Minibinder substitutions against a UspA domain-containing protein

The binder covers a surface of strands, flanking helices and connecting loops on a UspA domain-containing protein from a Deltaproteobacteria bacterium. None of these binders has been made or assayed: the structures and the effects on binding are all computed.

Target sequence: MIPQIKRILHPTDMSETAGKAFLYAASIAFRVGGLTTVLHVLDEGSPNTKLLLDAMLGTDGWEESRRNREAEVIREIRDKIEAFCMEATKGHPECSYLVDQIIVEVGHPVERILHHIEQGDADMVVMGSRGHGVLKETLLGSTSHRVLRRSPVPVLIVSQ

Starting binder, 91 residues: MSAESLSNFQSYRLSKLFLEFLEKNGLKKERRRLKRLLRKIKRVQRRLERAVKRGASPKRIARLERKLKKLRRKKAQAMYDAMQELRRRAA

This is the structural model for those sequences.
């Protein structure tokens, strides 16, 4: 049976190198007549995520205020990803047309990526080799490595 | 925290570009279907947002989430169908 690739999941950490992986995901989707879902997971256990949230929300968080500010941070990240998708495909609008959904979540990146695959939301994953804060000497970041080992669908790793 | 379906958002800026692309390529039927689905998605998503903000019952929130997921699947299928029609015309 010949596999069909109709839904491409692109996990992004919004790093400097994320644009290259997104362009490959968008290009493949256009070529096969498929769709891209862009996923950003704020790693709730990451010091970088904590620093980002503290910088955007402040350090004084009552439980209710924190949840409201978290929703605002997610919306701001969503808008940044949307703008990034439009800018990255400037001059090639046919690639941007096929971004079906943008998902922004707080959680464990590997768990959330695998969850979306299991929900039938991806036939293929396209992601960068390294994430935010990963040293250049490292061939694969831990998220990419763990997704590669556990994914039930093909994973395309886009090198820097 | 938030309903899982609220973390998925519909980019209306990107959807507008796709609607324009469909119109430019003479795919008016496909454009009308997609526009209708986008309007339905917007309405259901706003209802879900209000329900979560007001602390509606888990049962009501789950019902709205299922409806939104179904509409998003229909939208994706409409986009697939439109691109497949475009490819048939190009072949």
């Amino acid at each position: 049976m010949i596999p069909q690739i109709k839904r491409i999941l692109h996990p992004t950490d919004m790093s400097e190198t994320a644009g290259k992986a997104f362009l490959y995901a968008a290009s493949i989707a256009f070529r096969v007549g498929g769709l891209t879902t862009v996923l950003h997971v704020l790693d709730e256990g990451s010091p970088n995520t904590k620093l980002l949230l503290d910088a955007m929300l402040g350090t004084d968080g009552w439980e209710e205020s924190r949840r409201n500010r978290e929703a605002e941070v997610i919306r701001e990240i969503r808008d940044k990803i949307e703008a990034f998708c439009m800018e990255a495909t400037k001059g090639h609008p046919e690639c941007s047309y096929l971004v079906d959904q943008i998902i922004v979540e707080v959680g464990h990146p590997v768990e959330r990526i695998l969850h979306h695959i299991e929900q039938g939301d991806a036939d293929m994953v396209v992601m960068g080799s390294r994430g935010h804060g990963v040293l250049k000497e490292t061939l694969l970041g831990s998220t990419s490595h763990r997704v590669l080992r556990r994914s039930p669908v093909p994973v395309l790793i886009v090198s820097q | 925290m938030s309903a899982e379906s609220l973390s998925n958002f519909q980019s209306y800026r990107l959807s507008k570009l796709f609607l324009e692309f469909l119109e430019k390529n003479g795919l008016k039927k496909e454009r009308r279907r997609l526009k209708r689905l986008l309007r339905k998605i917007k309405r259901v998503q706003r209802r879900l947002e209000r329900a979560v903000k007001r602390g509606a019952s888990p049962k009501r929130i789950a019902r709205l989430e299922r409806k939104l997921k179904k509409l998003r699947r229909k939208k994706a299928q409409a986009m697939y169908d439109a691109m497949q029609e475009l490819r048939r015309r190009a072949a």

At the start, the binder's N-terminal loop runs along the target strand from Q101 to E105. Binder helix 1 lies across target E82, M86, Y97 and V99, and helix 3 reaches target K6, F30, R31, L35, L98 and D100. Each mutant is made from, and compared with, the best design so far, called the template.

1. Q10D, R13F and K67E together are predicted to weaken binding greatly. In the template, binder R13 rests on target E82 and M86, binder Q10 grazes target D100, and binder K67 has no lasting contact. The mutant has no reliable pose, so its contacts are unknown. Removing a positive charge beside target E82 and adding a negative one near target D100 may both be unfavorable.

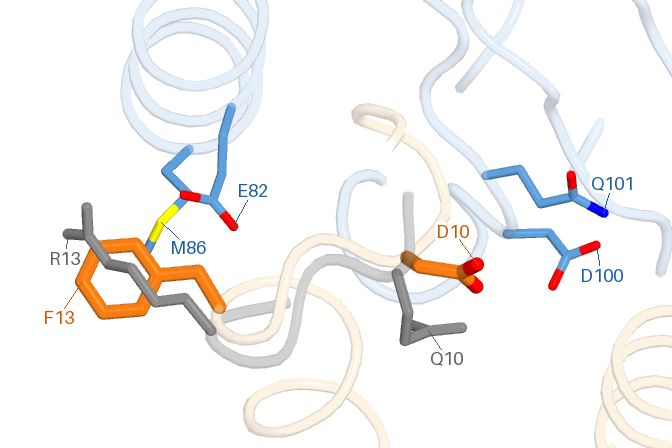
R13F and Q10D, laid onto the template's pose near target E82, M86 and D100, with old side chains gray, new ones orange and target residues blue. These views use one predicted model apiece and draw its polar contacts as dashes; the text goes by what most predictions agree on, which may be fewer bonds.

2. With L14R and A76V, computed binding goes down. Binder L14 sits against target M86 and V99. The arginine keeps V99 but leaves M86, forming a salt bridge with target E82 and hydrogen bonds to the backbone of target V99 and D100, while binder V76 settles on target L35. The pose shifts, and helix 3 gains contacts, but binder F9 loses its backbone hydrogen bond to target I102 and binder S11 its bond to E82. The new polar contacts apparently do not repay the disturbance of the loop.

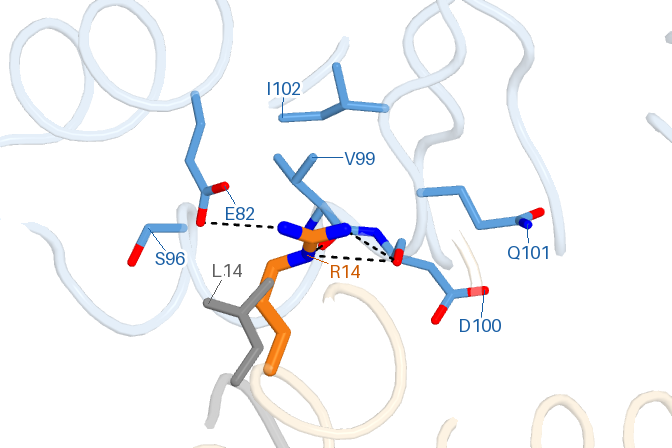
L14R near target E82, V99 and D100, with the old binder laid onto the new pose.

3. The mutant with F9G and M79R is inferior by the score. Binder F9 lies against target R78 and I102 and pairs with the I102 backbone, whereas glycine only brushes them. Neighboring binder S7 and N8 also lose contacts with the target strand, perhaps because glycine makes the loop more flexible. Binder R79 stays on target L35 and adds a salt bridge to target D100 and a hydrogen bond to the target Y97 backbone, without rescuing the pair.

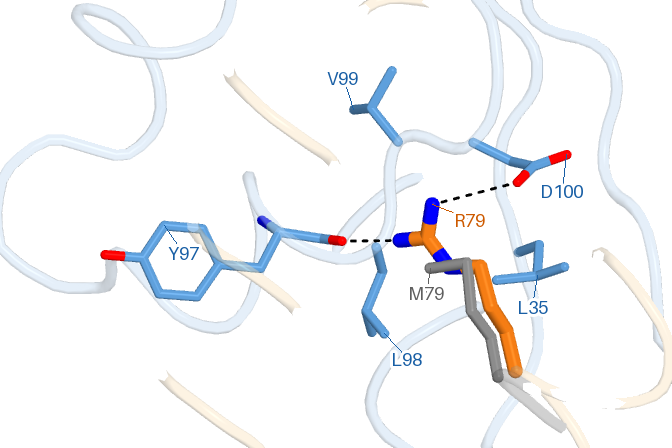
M79R with target L35, Y97 and D100.

4. L17F with K69E is expected to give a much weaker binder. Binder L17 leans on target Y97 in the template, and binder K69 only just reaches target Q119. The mutant cannot be placed with confidence. A phenyl ring may fit poorly where leucine meets the tyrosine, but that effect cannot be separated from the charge reversal.

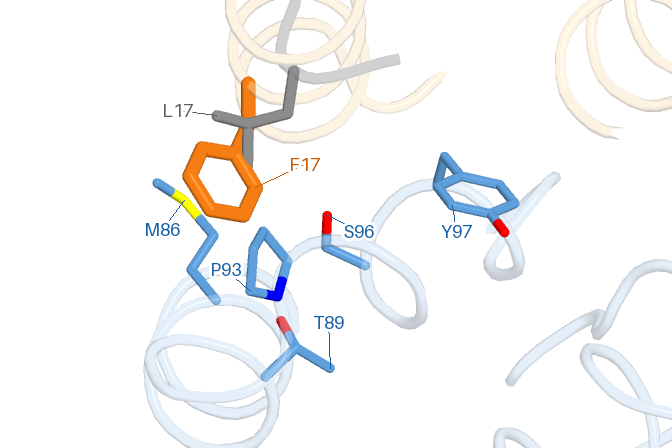
L17F beside target M86, S96 and Y97.

5. E4W, S11A and K69Q are predicted to weaken binding. Binder E4 forms a salt bridge with target R112 and a hydrogen bond with target H115, while tryptophan finds no stable partner. Alanine lacks the hydroxyl through which binder S11 bonds to target E82, and binder Q69 loses a faint contact with target Q119. In a shifted pose, the backbone of binder residues 12 to 14 bonds to E82 instead, and binder F9 no longer pairs with target I102. The lost polar anchors are a likely cause.

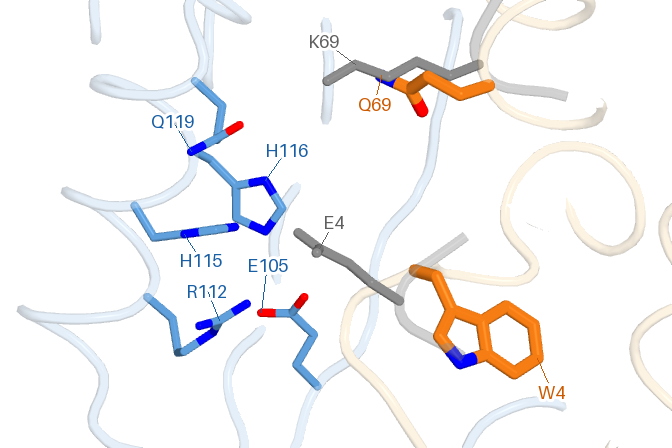
E4W and K69Q with target R112, H115 and Q119.

6. For R13G, F18Y and F21L, computed binding goes down sharply. All three lie in binder helix 1, where R13 covers target E82 and M86 and both phenylalanines press on target Y97. No dependable pose emerges. Glycine removes a contacting side chain and tends to destabilize helices, which could compound any poorer fit around the tyrosine.

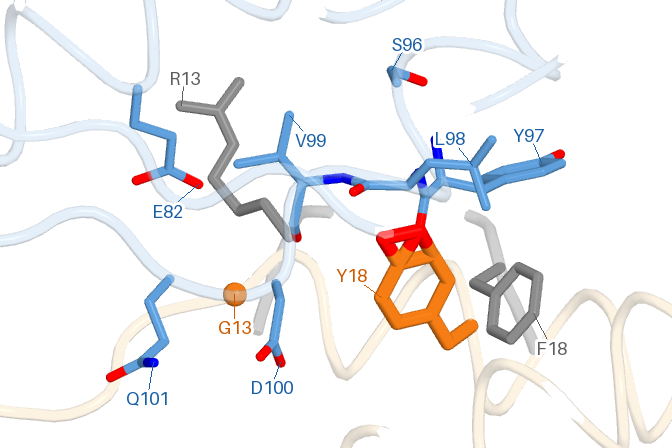
F18Y and R13G near target E82, Y97 and L98.

7. The F9E and F21Y mutant is expected to be a weaker binder. Binder Y21 still meets target Y97, but binder E9 hardly reaches target R78 and I102, and its backbone pairing is gone. Binder N8 also loses its hydrogen bond to target Q101. The glutamate forms no salt bridge with the nearby arginine, which suggests that this spot rewards nonpolar packing more than opposite charge.

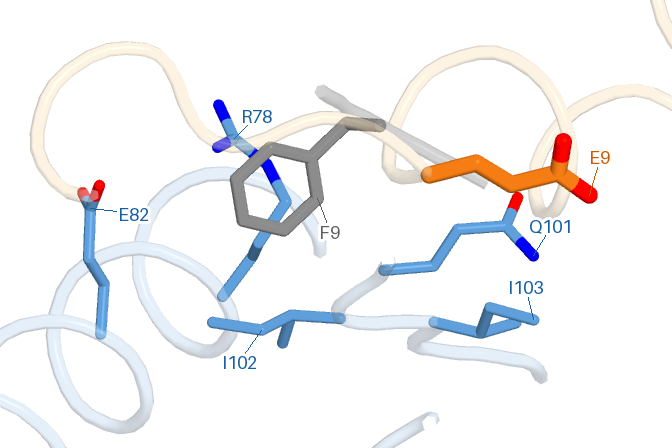
F9E beside target R78 and I102.

8. L17V, K69Q and R72T make a mutant that is far inferior by the score. Binder K69 and R72 only skim target Q119 and Q101, respectively, so the firmest contact at stake is that of binder L17 with target Y97. Valine is shorter than leucine and less suited to a helix. That is a plausible cause, though there is no trustworthy pose to check it against.

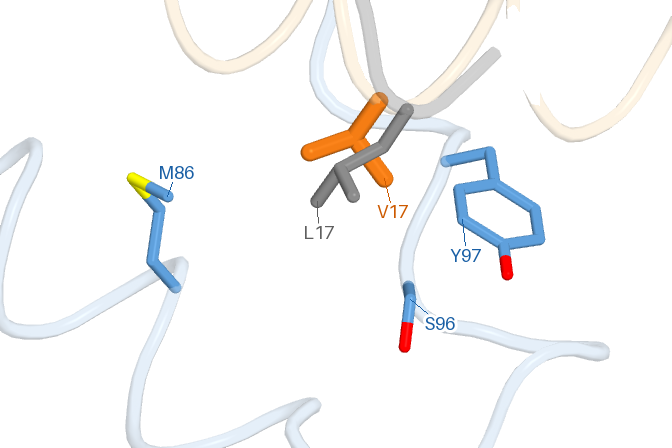
L17V with target M86, S96 and Y97.

9. With S7I and N8S, computed binding goes down. Binder I7 keeps the backbone pairing with target V104 but cannot make the serine's hydrogen bond to target E105. Binder S8 still bonds to target Q101 but no longer lies on target I103, and farther away binder M83 comes off target L98. Each loop position keeps only part of its hold on the strand, which may explain the decline.

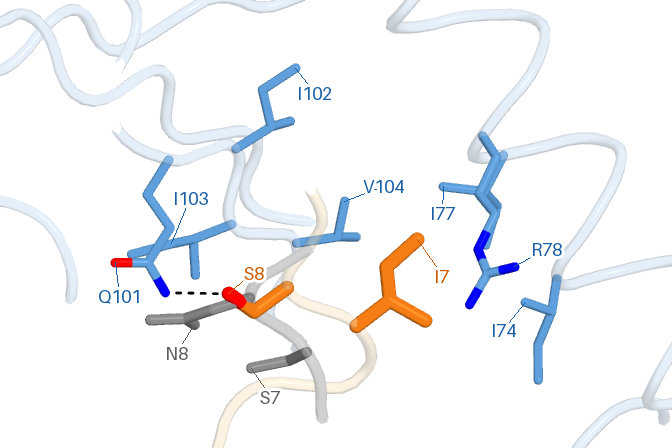
S7I and N8S along target Q101, I103 and V104.

10. N8Q, F9P and Q10E leave computed binding about the same. In a shifted pose, binder Q8 bonds to the target V104 backbone, which binder S7 releases. Binder P9 cannot donate a backbone hydrogen bond and does not pair with target I102, but its ring rests on target R75 and R78. Binder E10 stays marginal, while binder R73 gains a salt bridge with target D121. Gains and losses seem to cancel, and the starting design remains the template.

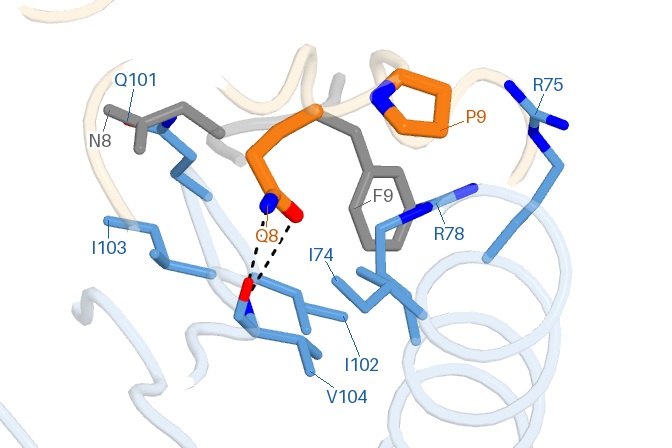
N8Q and F9P with target R75, R78, I102 and V104.

11. The mutant with M1F and R87K is about level with the template by the score. Binder M1 scarcely meets target E70, whereas phenylalanine spreads over target E70, I74 and V106. At the other end, binder R87 bonds to the backbone of target F30 and R31, and lysine keeps only a light touch on that region. The new packing may offset the lost bonds. Neither substitution is carried forward.

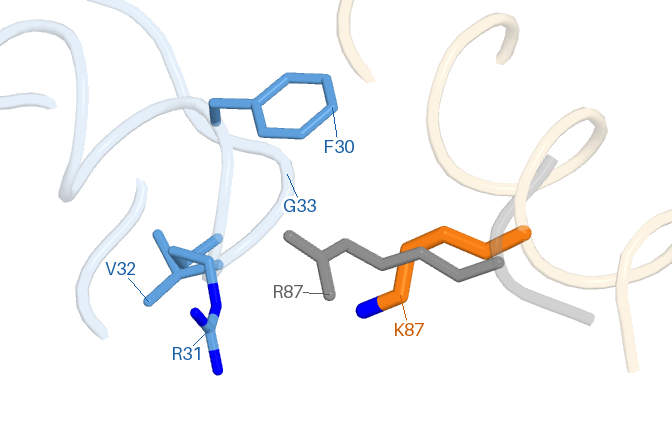
R87K near target F30, R31 and V32.

12. N8L, F21S and K75S are predicted to weaken binding by a wide margin. Leucine cannot reproduce the hydrogen bond from binder N8 to target Q101, and serine at binder position 21 offers target Y97 little surface. Serine at 75 lacks the reach and charge with which the lysine holds both the side chain and backbone of target D100. The mutant's placement is uncertain, and any of these changes could contribute.

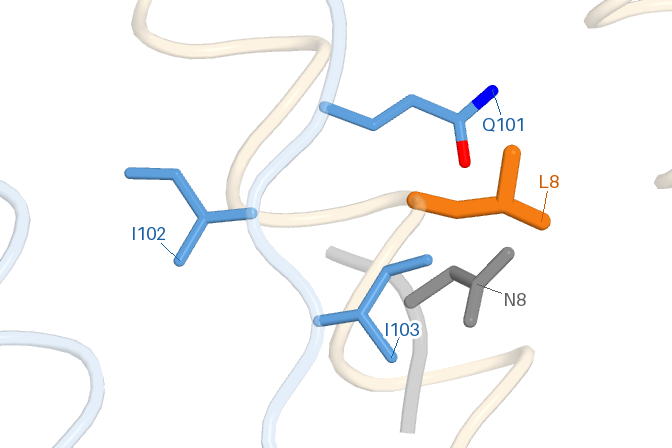
N8L, laid onto the template's pose beside target Q101, I102 and I103.

13. E4K, N8L and Y12P yield what is expected to be a weaker binder. The charge reversal removes the salt bridge from binder position 4 to target R112 and the hydrogen bond to target H115. Binder L8 keeps contact with target I103 but has no bond to target Q101. Binder P12, like the tyrosine, only brushes target E82. As in mutant 5, losing the glutamate is a reasonable suspect, although it is not isolated.

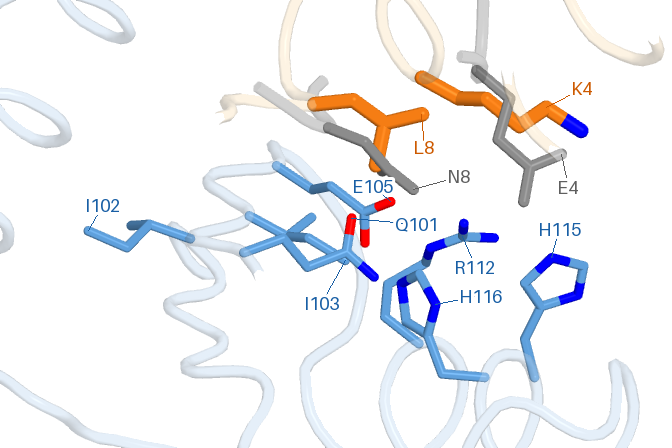
N8L and E4K with target Q101, I103, R112 and H115.

14. With N8Q, I41L and Y80R, computed binding goes up. Binder Q8 remains on target I103 without the hydrogen bond to target Q101. Binder R80 keeps the tyrosine's packing against target K6 and L35, but loses the contact with target G34 and the bond to the K6 backbone. Binder position 41, in helix 2, has no persistent target contact before or after. These contacts do not explain the gain. All three substitutions enter the template.

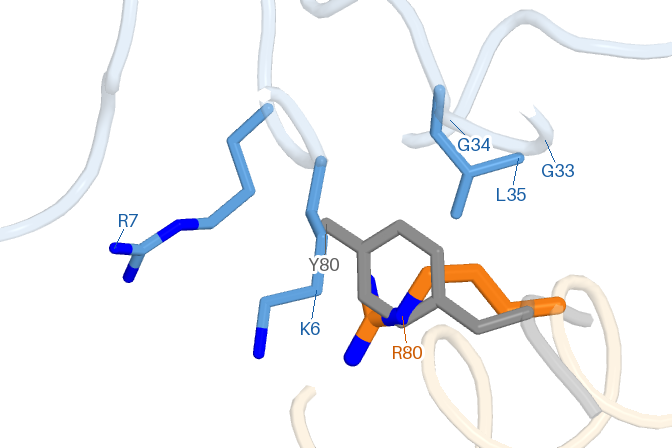
Y80R beside target K6, G34 and L35.

15. The mutant with Q8D, E49T and R87K is far inferior by the score. In the template, binder Q8 lies on target I103, binder R87 bonds to the target F30 backbone, and binder E49 makes no regular contact. The mutant has no well-defined pose. Since R87K is tolerated in mutant 11, a short, charged aspartate beside the nonpolar I103 is a candidate cause, though M1F may have masked a cost of the lysine there.

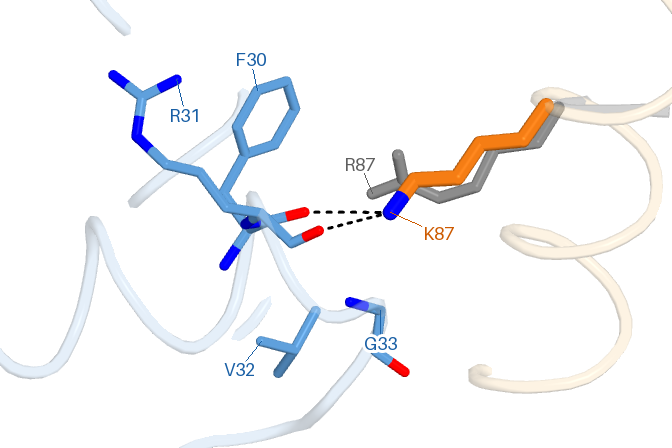
R87K with target F30, R31, V32 and G33.

16. F18Y and F21L are predicted to weaken binding. Both new side chains still touch target Y97, so the contacts give no clear reason, although phenylalanine may fit more closely at one or both positions. The same pair fares much worse with R13G in mutant 6. This hints at a separate cost for the glycine, with the caveat that the templates differ.

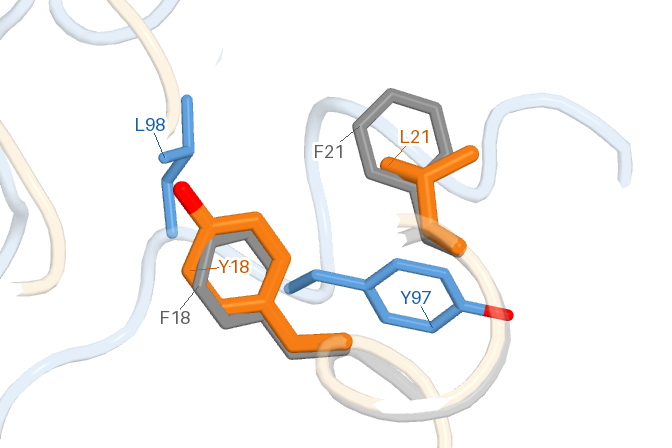
F18Y and F21L around target Y97 and L98.

17. L14I and R80I are predicted to strengthen binding. Binder I14 keeps target M86 and V99 and trades target S96 for Y97. Binder I80 lies on target K6 and L35 as the arginine does, but without a positive charge beside the lysine. Elsewhere, binder F18 reaches target L98, binder K69 bonds to target Q119, and binder R73 forms a salt bridge with target D121. A better nonpolar fit may seat both helices more favorably, but neither substitution can be credited alone. Both are kept.

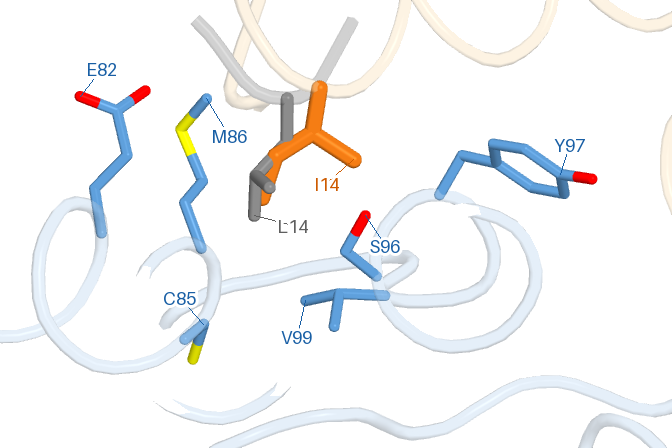
L14I among target M86, S96, Y97 and V99.

Mutant 17 is the best design overall and is far superior to the start by the score, with a confidently predicted interface. Relative to the start, it carries N8Q, L14I, I41L and Y80I.

Final binder: MSAESLSQFQSYRISKLFLEFLEKNGLKKERRRLKRLLRKLKRVQRRLERAVKRGASPKRIARLERKLKKLRRKKAQAMIDAMQELRRRAA

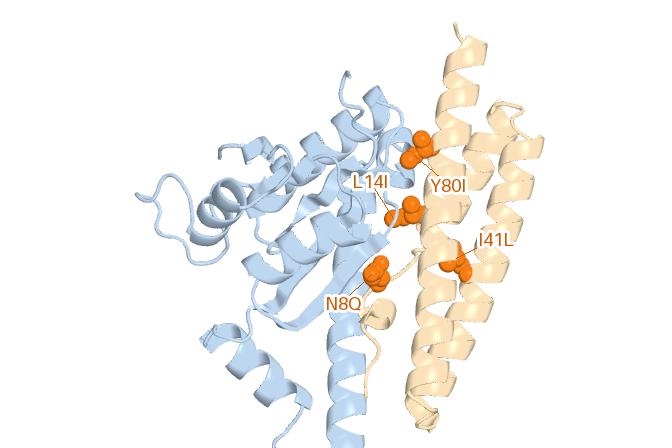
The whole final complex, with the target pale blue, the binder pale orange and the side chains that differ from the start as orange spheres.

Against this target, the predictions favor a binder loop that pairs with the target strand, through the backbones of binder S7 and F9 with target V104 and I102. In that loop they favor an acid at position 4 for target R112 and H115, small hydroxyl side chains at 7 and 11 for target E105 and E82, and glutamine at 8 over target I103. Position 9 appears to need a nonpolar ring against target R78: phenylalanine serves, and proline is tolerated in one combination.

On binder helix 1, the favored pattern is R13 beside target E82 and M86, followed by nonpolar I14, L17, F18 and F21 around target Y97. On helix 3, it is nonpolar M79, I80 and M83 over target L35 and L98, bordered by basic residues: binder K75 for target D100, R73 for target D121, K69 for target Q119, and R87 for the target backbone near R31.

The predictions disfavor mutants that replace binder E4, put glycine or glutamate at 9, place arginine at 14, resize L17, or strip the basic side chain from 13 or 75. Because every mutant combines substitutions, these preferences for single positions remain inferences.